# Side-chain swaps in an antibody Fv against a DUF4287 protein

Target, a DUF4287 domain-containing protein from Chloroflexota: MSEHNALIESNTGKSIQEWYHILDTCNVRLRNPDAIVDYLLDEYQLDMNCAILIATGYNVVRRHDFTDDD

Starting Fv, numbered sequentially along each chain: VH: EVQLQQSGPELVKPGASVKMSCKASGYTFTDYVMHWNKQSHGKSLEWIGYIVPFDDFTGYNHKFKGKATLTVDKSSSTAYMDVRTLTSEDSAVYYCGRSETGGLHYWGQGTTLTVSS VL: DVLMTQTPLSLPVSLGDQASISCRSSQTLLTGSGTNRLEWYLQKPGQSPKLLIYKGSNRASGVPDRFSGSGSGTDFTLKISRVEAEDLGVYYCFQVRNSPKTFGGGTKLEIK

Modelled complex:
């Protein structure tokens, strides 16, 4: 779990859990953190720091939970 | 006050490796991504990559994959860059940088690496 | 990789002149959300680069209002309305839309 929730919410207007939900439900194939960063920067007006923190935290939480090929 | 203090200049021989440091102070180290940039003499800057201190995740410019390795020590709030198999092409000033709301607002003073026989 | 082309390579000016520096990208830097992922930096002699402009036109904290960024998509301009001695150095544009992030080649602002 990321400890950046307050920073991300103040800078973006959404909690880290809201961002993870957006990524869970997006129609774009998000294969790795770089693709998630690109998606967030393209679709939302985020700064790069927040986009990276959201993307890498999401990858840790979801990839660790569901990966069979690691 | 946010500060990024980089290690001193390095003079090394080809084929060796070097590890340089960027010590952060004045902020919560694990809250911000650290970026690294290279500037060869008389040339533009090149973005090397980033490291997320919270979880050690790295993203590299493909040109530097296998050449540079980014690490952090959270207990000392220090980012490191290891450059291996040195050649004269690696001679440059290397900068660490941290973003704030947009862009790289905070930069270290640079570490000069000279690779010479 | 996105190629960033700056012109001119060298820009001699007199103090008090307006200066205009161009940056062109090989791919659009305008995102679907309407943000231009383009930054401008100044590197004064012997110093680290310093952020001037982010998102194409937003001045960074502490940057004087004589600096302005404009343009969109593939064509961007940095203007200095009245050049001061402290503005001399090399200006870089930097695109942050696509990996790898890439810098322009630089424009040296110098006294005639």
């Amino acid at each position: 779990m990321s400890e950046h929730n307050a920073l991300i919410e103040s800078n973006t207007g959404k909690s880290i859990q809201e961002w993870y939900h957006i990524l869970d439900t997006c129609n774009v194939r998000l294969r790795n953190p770089d693709a998630i960063v690109d998606y967030l920067l393209d679709e939302y007006q985020l700064d790069m720091n927040c986009a990276i923190l959201i993307a890498t935290g999401y990858n840790v939480v979801r990839r660790h939970d569901f990966t069979d090929d690691d | 006050e946010v500060q990024l203090q980089q290690s001193g200049p390095e003079l090394v021989k080809p084929g060796a490796s070097v590890k340089m440091s960027c010590k952060a102070s004045g902020y919560t180290f694990t809250d911000y991504v650290m970026h690294w940039n290279k500037q060869s003499h008389g040339k533009s800057l090149e973005w090397i990559g980033y490291i997320v201190p919270f979880d050690d995740f790295t993203g590299y410019n493909h040109k530097f994959k296998g050449k540079a390795t980014l690490t952090v020590d959270k207990s000392s709030s220090t980012a490191y860059m290891d450059v291996r198999t040195l050649t004269s092409e690696d001679s440059a000033v290397y900068y660490c940088g941290r973003s704030e709301t947009g862009g790289l607002h905070y930069w270290g003073q640079g570490t000069t690496l000279t690779v010479s026989s | 990789d996105v190629l960033m082309t700056q012109t001119p390579l060298s820009l001699p000016v007199s103090l008090g002149d307006q200066a205009s520096i161009s940056c062109r990208s090989s791919q659009t830097l305008l995102t679907g959300s309407g943000t231009n992922r383009l930054e401008w930096y100044l590197q004064k002699p012997g110093q680290s680069p310093k952020l001037l402009i982010y998102k194409g036109s937003n001045r960074a904290s502490g940057v004087p209002d004589r600096f302005s960024g404009s343009g969109s998509g593939t064509d961007f301009t940095l203007k200095i309305s009245r050049v001061e001695a402290e503005d001399l150095g090399v200006y870089y544009c930097f695109q942050v839309r696509n990996s790898p992030k890439t810098f322009g080649g630089g424009t040296k602002l110098e006294i005639k």

The target's site was mostly helical, with a loop at Y44–D47. The heavy chain faced H4, L7, P33, D34 and N49–T56, while the light chain met L41–M48. All structures and binding effects were computed, and none was measured. Each step modified the template, meaning the best design so far, which stayed in place unless outscored.

## Heavy-chain F57M and light-chain R97Y

Heavy-chain F57 rested on target P33 and T56, and light-chain R97 formed a salt bridge with target D42. With both swapped, the design scored far below the template. No reliable pose emerged. Losing the ring, the charge or both may have been responsible.

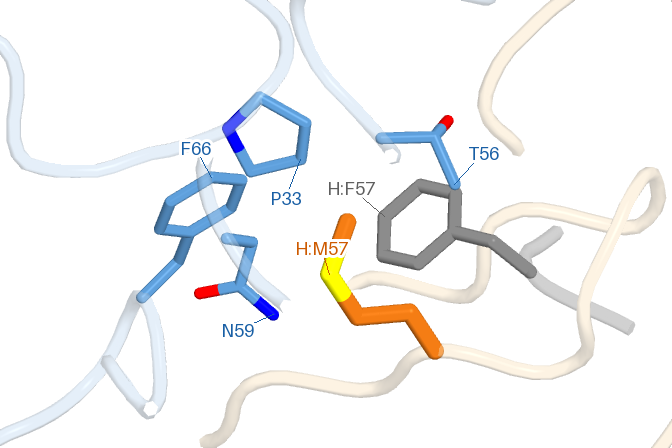
Heavy-chain F57M near target P33 and T56, with the old side chain gray, the new one orange and target residues blue. Here and below, any dashes link polar atoms that lie close in one sampled model; only those that persist from model to model count as bonds in the text.

## Light-chain T31V

This swap exchanged a hydroxyl for a methyl in CDR-L1, where T31 lay against target D42. By the model, the variant was much less likely to bind. Its placement was uncertain, but since the two residues are similar in size, polarity probably mattered.

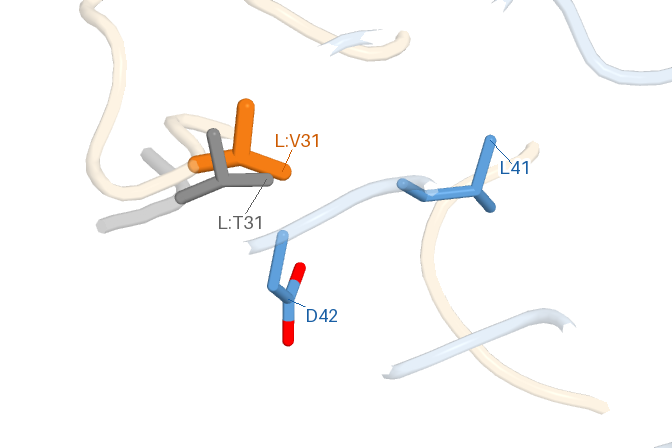
Light-chain T31V beside target L41 and D42.

## Heavy-chain V52T and F54H

In CDR-H2, V52 touched target T56, and F54 touched target S2 and H4. Making both more polar gave a far poorer predicted binder, with no dependable pose. Weaker nonpolar packing was a plausible cause, although neither swap was tested alone.

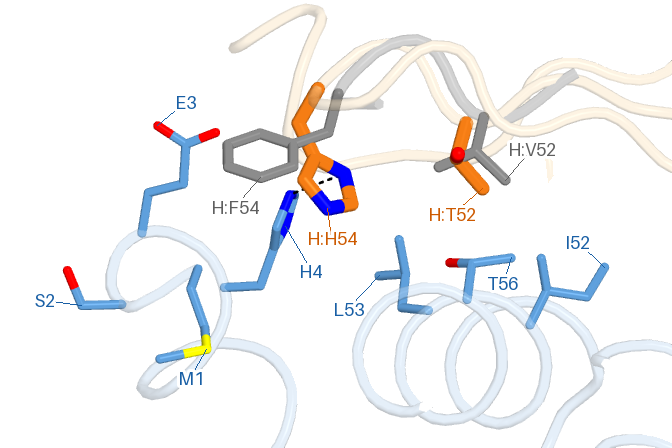
Heavy-chain V52T and F54H near target S2, H4 and T56.

## Light-chain S33D

S33 in CDR-L1 hydrogen-bonded to target D42 and Q45 and nestled against E43 and Y44. The swap was predicted to destabilize the complex. Aspartate kept the main-chain bond to D42 and packed against Y44 and Q45, but lost the other hydrogen bonds. It cannot replace serine's hydroxyl as a donor, and the acidic neighbors probably repelled it.

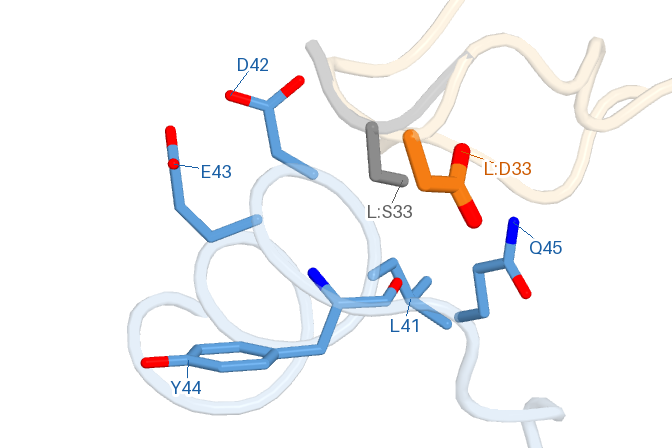
Light-chain S33D among target residues L41–Q45.

## Heavy-chain Y50H and light-chain S33L

Heavy-chain Y50 hydrogen-bonded to target D34 and leaned on I52, while light-chain S33 held the target's D42–Q45 stretch. The double swap was greatly inferior by the score and could not be placed with confidence. Histidine may have fallen short of D34, or leucine may have crowded the loop.

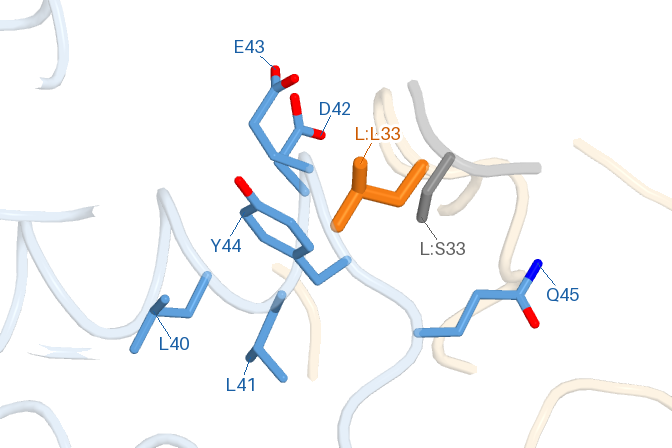
Light-chain S33L, laid onto the template's pose, beside target L40–Q45.

## Light-chain R37K

R37 in CDR-L1 packed against target L41 and hydrogen-bonded to the backbone of L41 and L46. Lysine scored far lower, and its pose was unresolved. Positive charge alone was apparently insufficient, perhaps because lysine lacks arginine's flat, broad end group.

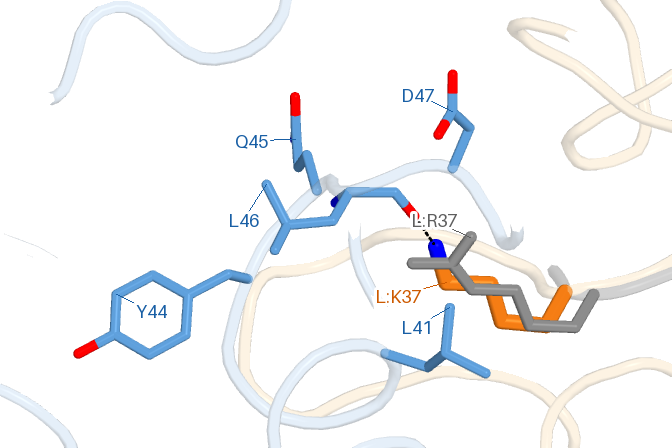
Light-chain R37K near target L41 and L46.

## Heavy-chain Y32F and Y50F

Both swaps removed a hydroxyl, one from Y32, which lay on target L7, and one from Y50, which contacted target D34 and I52. The model rated the variant far less likely to bind and gave no trustworthy pose. Loss of the D34 hydrogen bond was a possible reason, but Y32F could also have contributed.

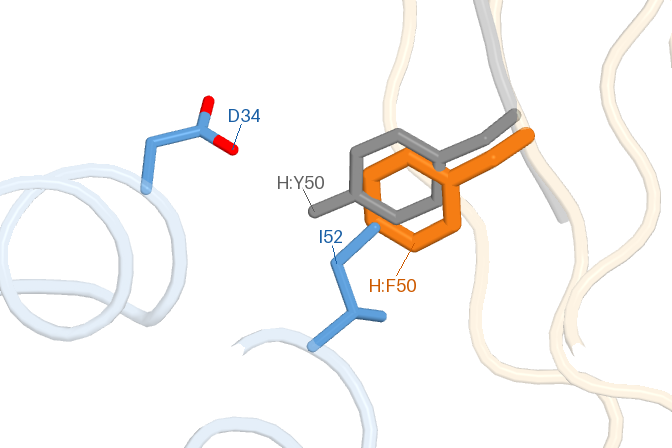
Heavy-chain Y50F near target D34 and I52.

## Light-chain T31N

Here the threonine against target D42 became an amide. The result was a much poorer predicted binder of uncertain pose. Taken with the valine swap, this suggested that the position needed both threonine's shape and its hydroxyl.

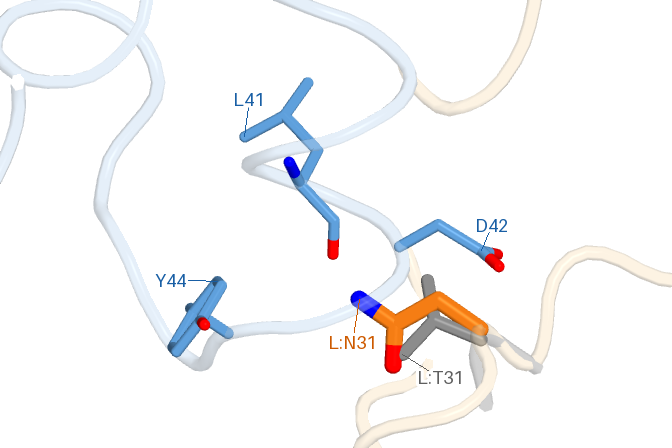
Light-chain T31N, laid onto the template's pose, near target L41, D42 and Y44.

## Heavy-chain Y50K and light-chain V96F

Heavy-chain Y50 spanned target D34 and I52, whereas light-chain V96 only grazed target L41 and M48. The pair fell far below the template in score, and no credible pose was found. Lysine might have paired with D34 but offered I52 no ring, and phenylalanine may have been too bulky.

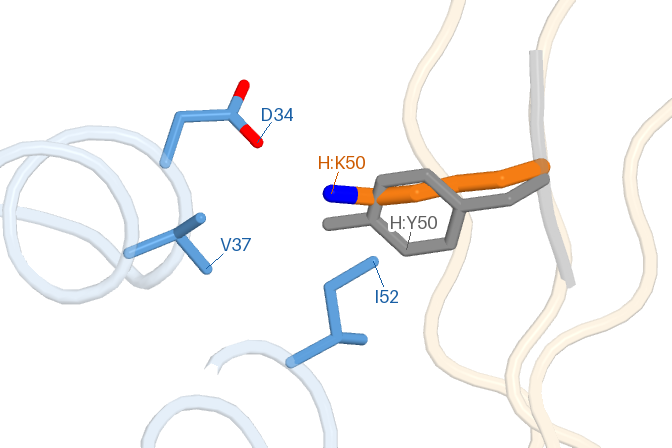
Heavy-chain Y50K, laid onto the template's pose, near target D34, V37 and I52.

## Heavy-chain D31H

D31 in CDR-H1 sat against target H4 and L7. Histidine left the score essentially unchanged and was not kept. It touched target E3 instead, and its backbone bonded to N49, so one set of contacts seemed to offset the other.

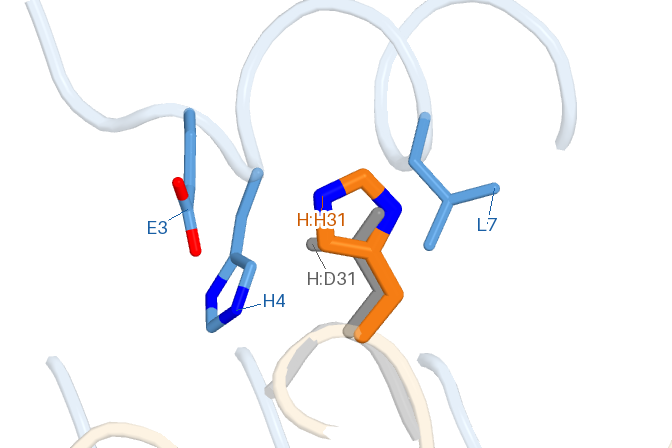
Heavy-chain D31H near target E3, H4 and L7.

## Heavy-chain S99P

S99 in CDR-H3 just brushed target N49. Proline was predicted to stabilize the complex, and this design became the template. The ring packed against N49, and light-chain S33 gained a bond to the target's Y44 backbone, though heavy-chain V33 lost touch with target L53. A larger nonpolar side chain probably filled the space better.

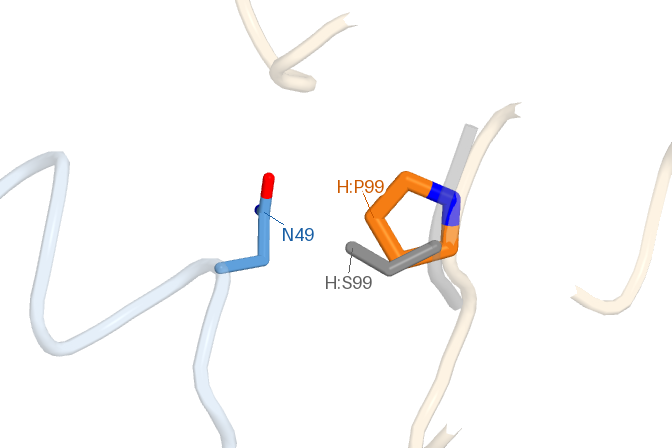
Heavy-chain S99P beside target N49.

## Heavy-chain D31S and light-chain G32R

In the new template, heavy-chain D31 hydrogen-bonded to target H4, touched L7 and bonded through its backbone to N49. Light-chain G32 made a main-chain bond to target D42. The double swap scored above the template and replaced it.

Serine kept only the N49 bond, while heavy-chain T28 and Y32 picked up target E3 and L7, respectively. Arginine formed salt bridges with target D42 and E43. Charge complementarity was a likely benefit, but the two swaps could not be credited separately.

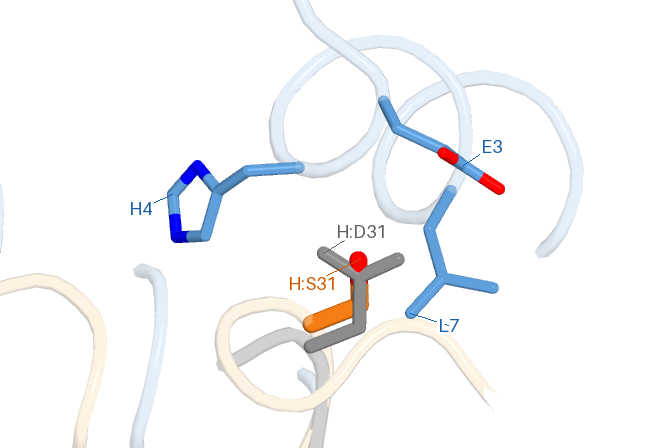
Heavy-chain D31S near target E3, H4 and L7.

## Light-chain K101W

K101 in CDR-L3 lay against target M48. Tryptophan was neither a better nor a poorer predicted binder and was set aside. It touched the same methionine, so the extra bulk apparently added nothing useful.

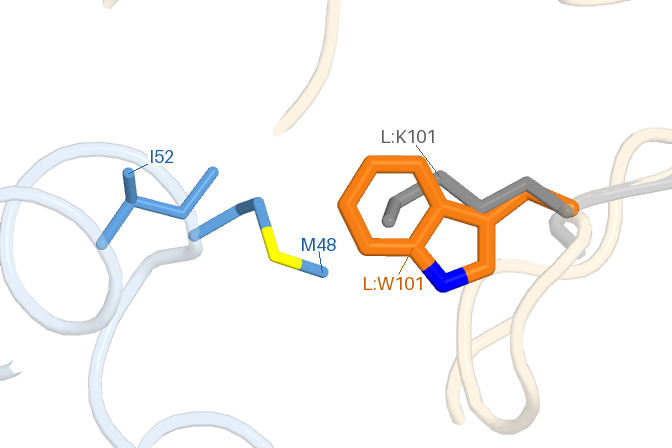
Light-chain K101W near target M48 and I52.

## Heavy-chain S31N and F57D

S31 bonded through its backbone to target N49, and F57 covered target P33 and T56. Swapping both was inferior by the score. Asparagine kept the N49 bond and reached L7, but aspartate lost P33. Heavy-chain T28, Y32 and D55 also lost contacts with target E3, L7 and T56, respectively. A short, charged side chain was probably a poor partner for proline, although S31N may have shared the cost.

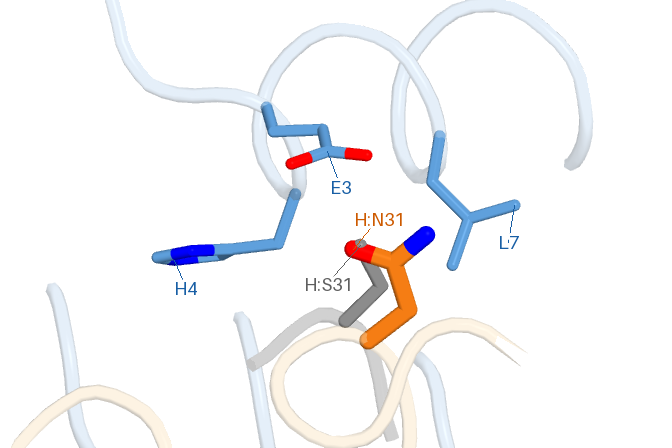
Heavy-chain S31N near target E3, H4 and L7.

## Light-chain T31V with R32 present

T31 still rested on target D42 when valine was tried in the updated template. By the model, this variant was less likely to bind, though the penalty was smaller than before. Valine kept the D42 contact, but light-chain S33 lost a hydrogen bond to that residue's backbone. The threonine hydroxyl may have helped position CDR-L1.

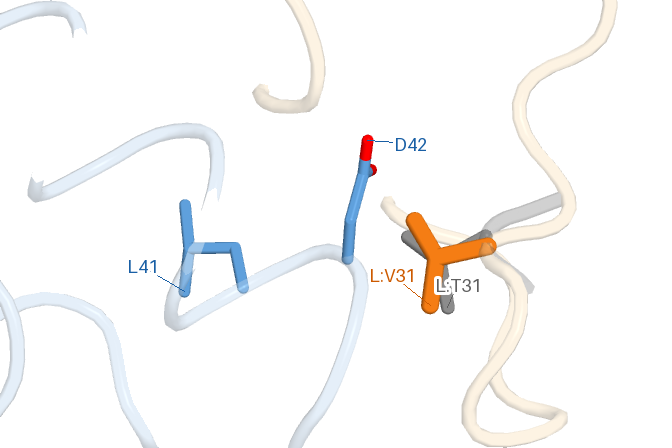
Light-chain T31V next to target L41 and D42.

## Heavy-chain F54R and light-chain R32L

Heavy-chain F54 packed against target H4, and light-chain R32 formed salt bridges with target D42 and E43. Together the swaps were predicted to destabilize the complex. R54 kept the H4 packing and added a hydrogen bond, but L32 scarcely reached the two acids, and heavy-chain S31 lost its bond to target N49. The missing salt bridges were a likely cause, though neither swap was isolated.

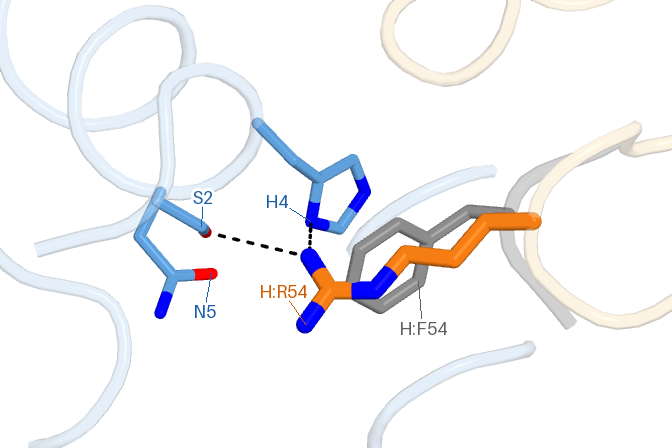
Heavy-chain F54R near target S2, H4 and N5.

## Heavy-chain P99L and light-chain R37Y

Heavy-chain P99 touched target N49, while light-chain R37 lay on target L41 and bonded to the L41 and L46 backbone. This pair gave a better predicted binder and was carried forward.

Leucine reached both M48 and N49, and tyrosine kept the L41 packing and the L46 bond without a charge. Heavy-chain T101 gained target D47, while light-chain K101 lost M48 and light-chain S33 loosened its hold on D42 and E43. Added nonpolar packing may explain the gain, but each swap's share was unknown.

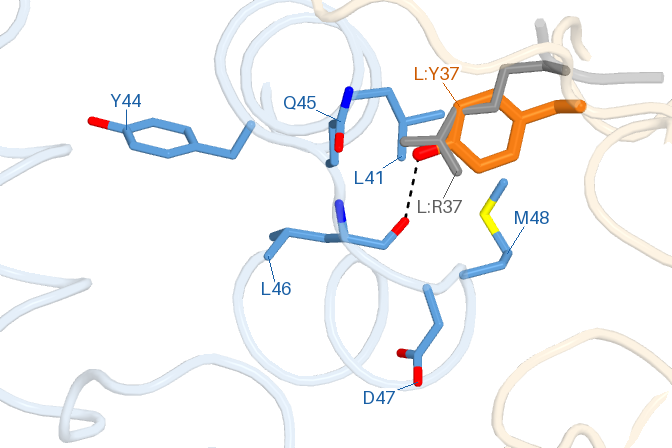
Light-chain R37Y near target L41 and Y44–M48.

## The resulting design

The best design carried heavy-chain D31S and S99L with light-chain G32R and R37Y. It scored far above the start, and its interface was modelled with confidence.

Final Fv: VH: EVQLQQSGPELVKPGASVKMSCKASGYTFTSYVMHWNKQSHGKSLEWIGYIVPFDDFTGYNHKFKGKATLTVDKSSSTAYMDVRTLTSEDSAVYYCGRLETGGLHYWGQGTTLTVSS VL: DVLMTQTPLSLPVSLGDQASISCRSSQTLLTRSGTNYLEWYLQKPGQSPKLLIYKGSNRASGVPDRFSGSGSGTDFTLKISRVEAEDLGVYYCFQVRNSPKTFGGGTKLEIK

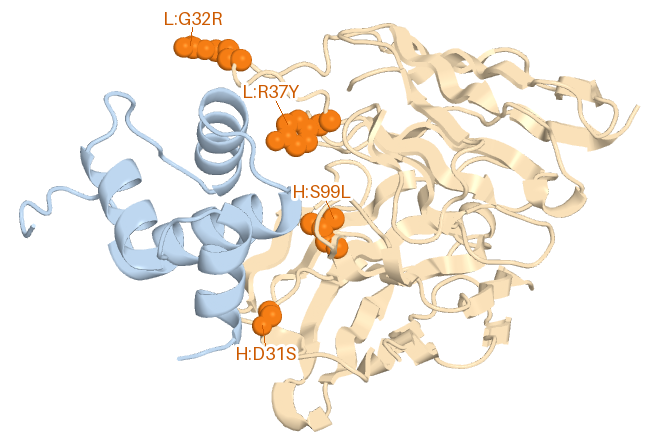
The final complex, with the target pale blue, the binder pale orange and side chains that differ from the start as orange spheres.

## What the predictions favored

On the light chain, the predictions favored arginines at 32 and 97, facing the target's acidic D38, D42 and E43. They also favored the small hydroxyl residues T31 and S33 against the L41–Q45 backbone. Position 37 suited a flat hydrogen-bond donor, tyrosine or arginine, able to cover target L41 and reach the L46 backbone.

On the heavy chain, they favored a nonpolar residue at 99 against target M48 and N49, with backbone bonds from positions 31 and 33 to N49. The best design kept V33 and V52 on the target's I52–T56 face, and aromatic rings at 32, 50, 54 and 57 on L7, I52, H4 and P33, respectively. Evidence for those rings came only from paired swaps, and Y50 no longer bonded to D34 in the final model.

The clearest swaps to avoid, each unfavorable on its own in the model, were light-chain T31V, T31N, S33D and R37K.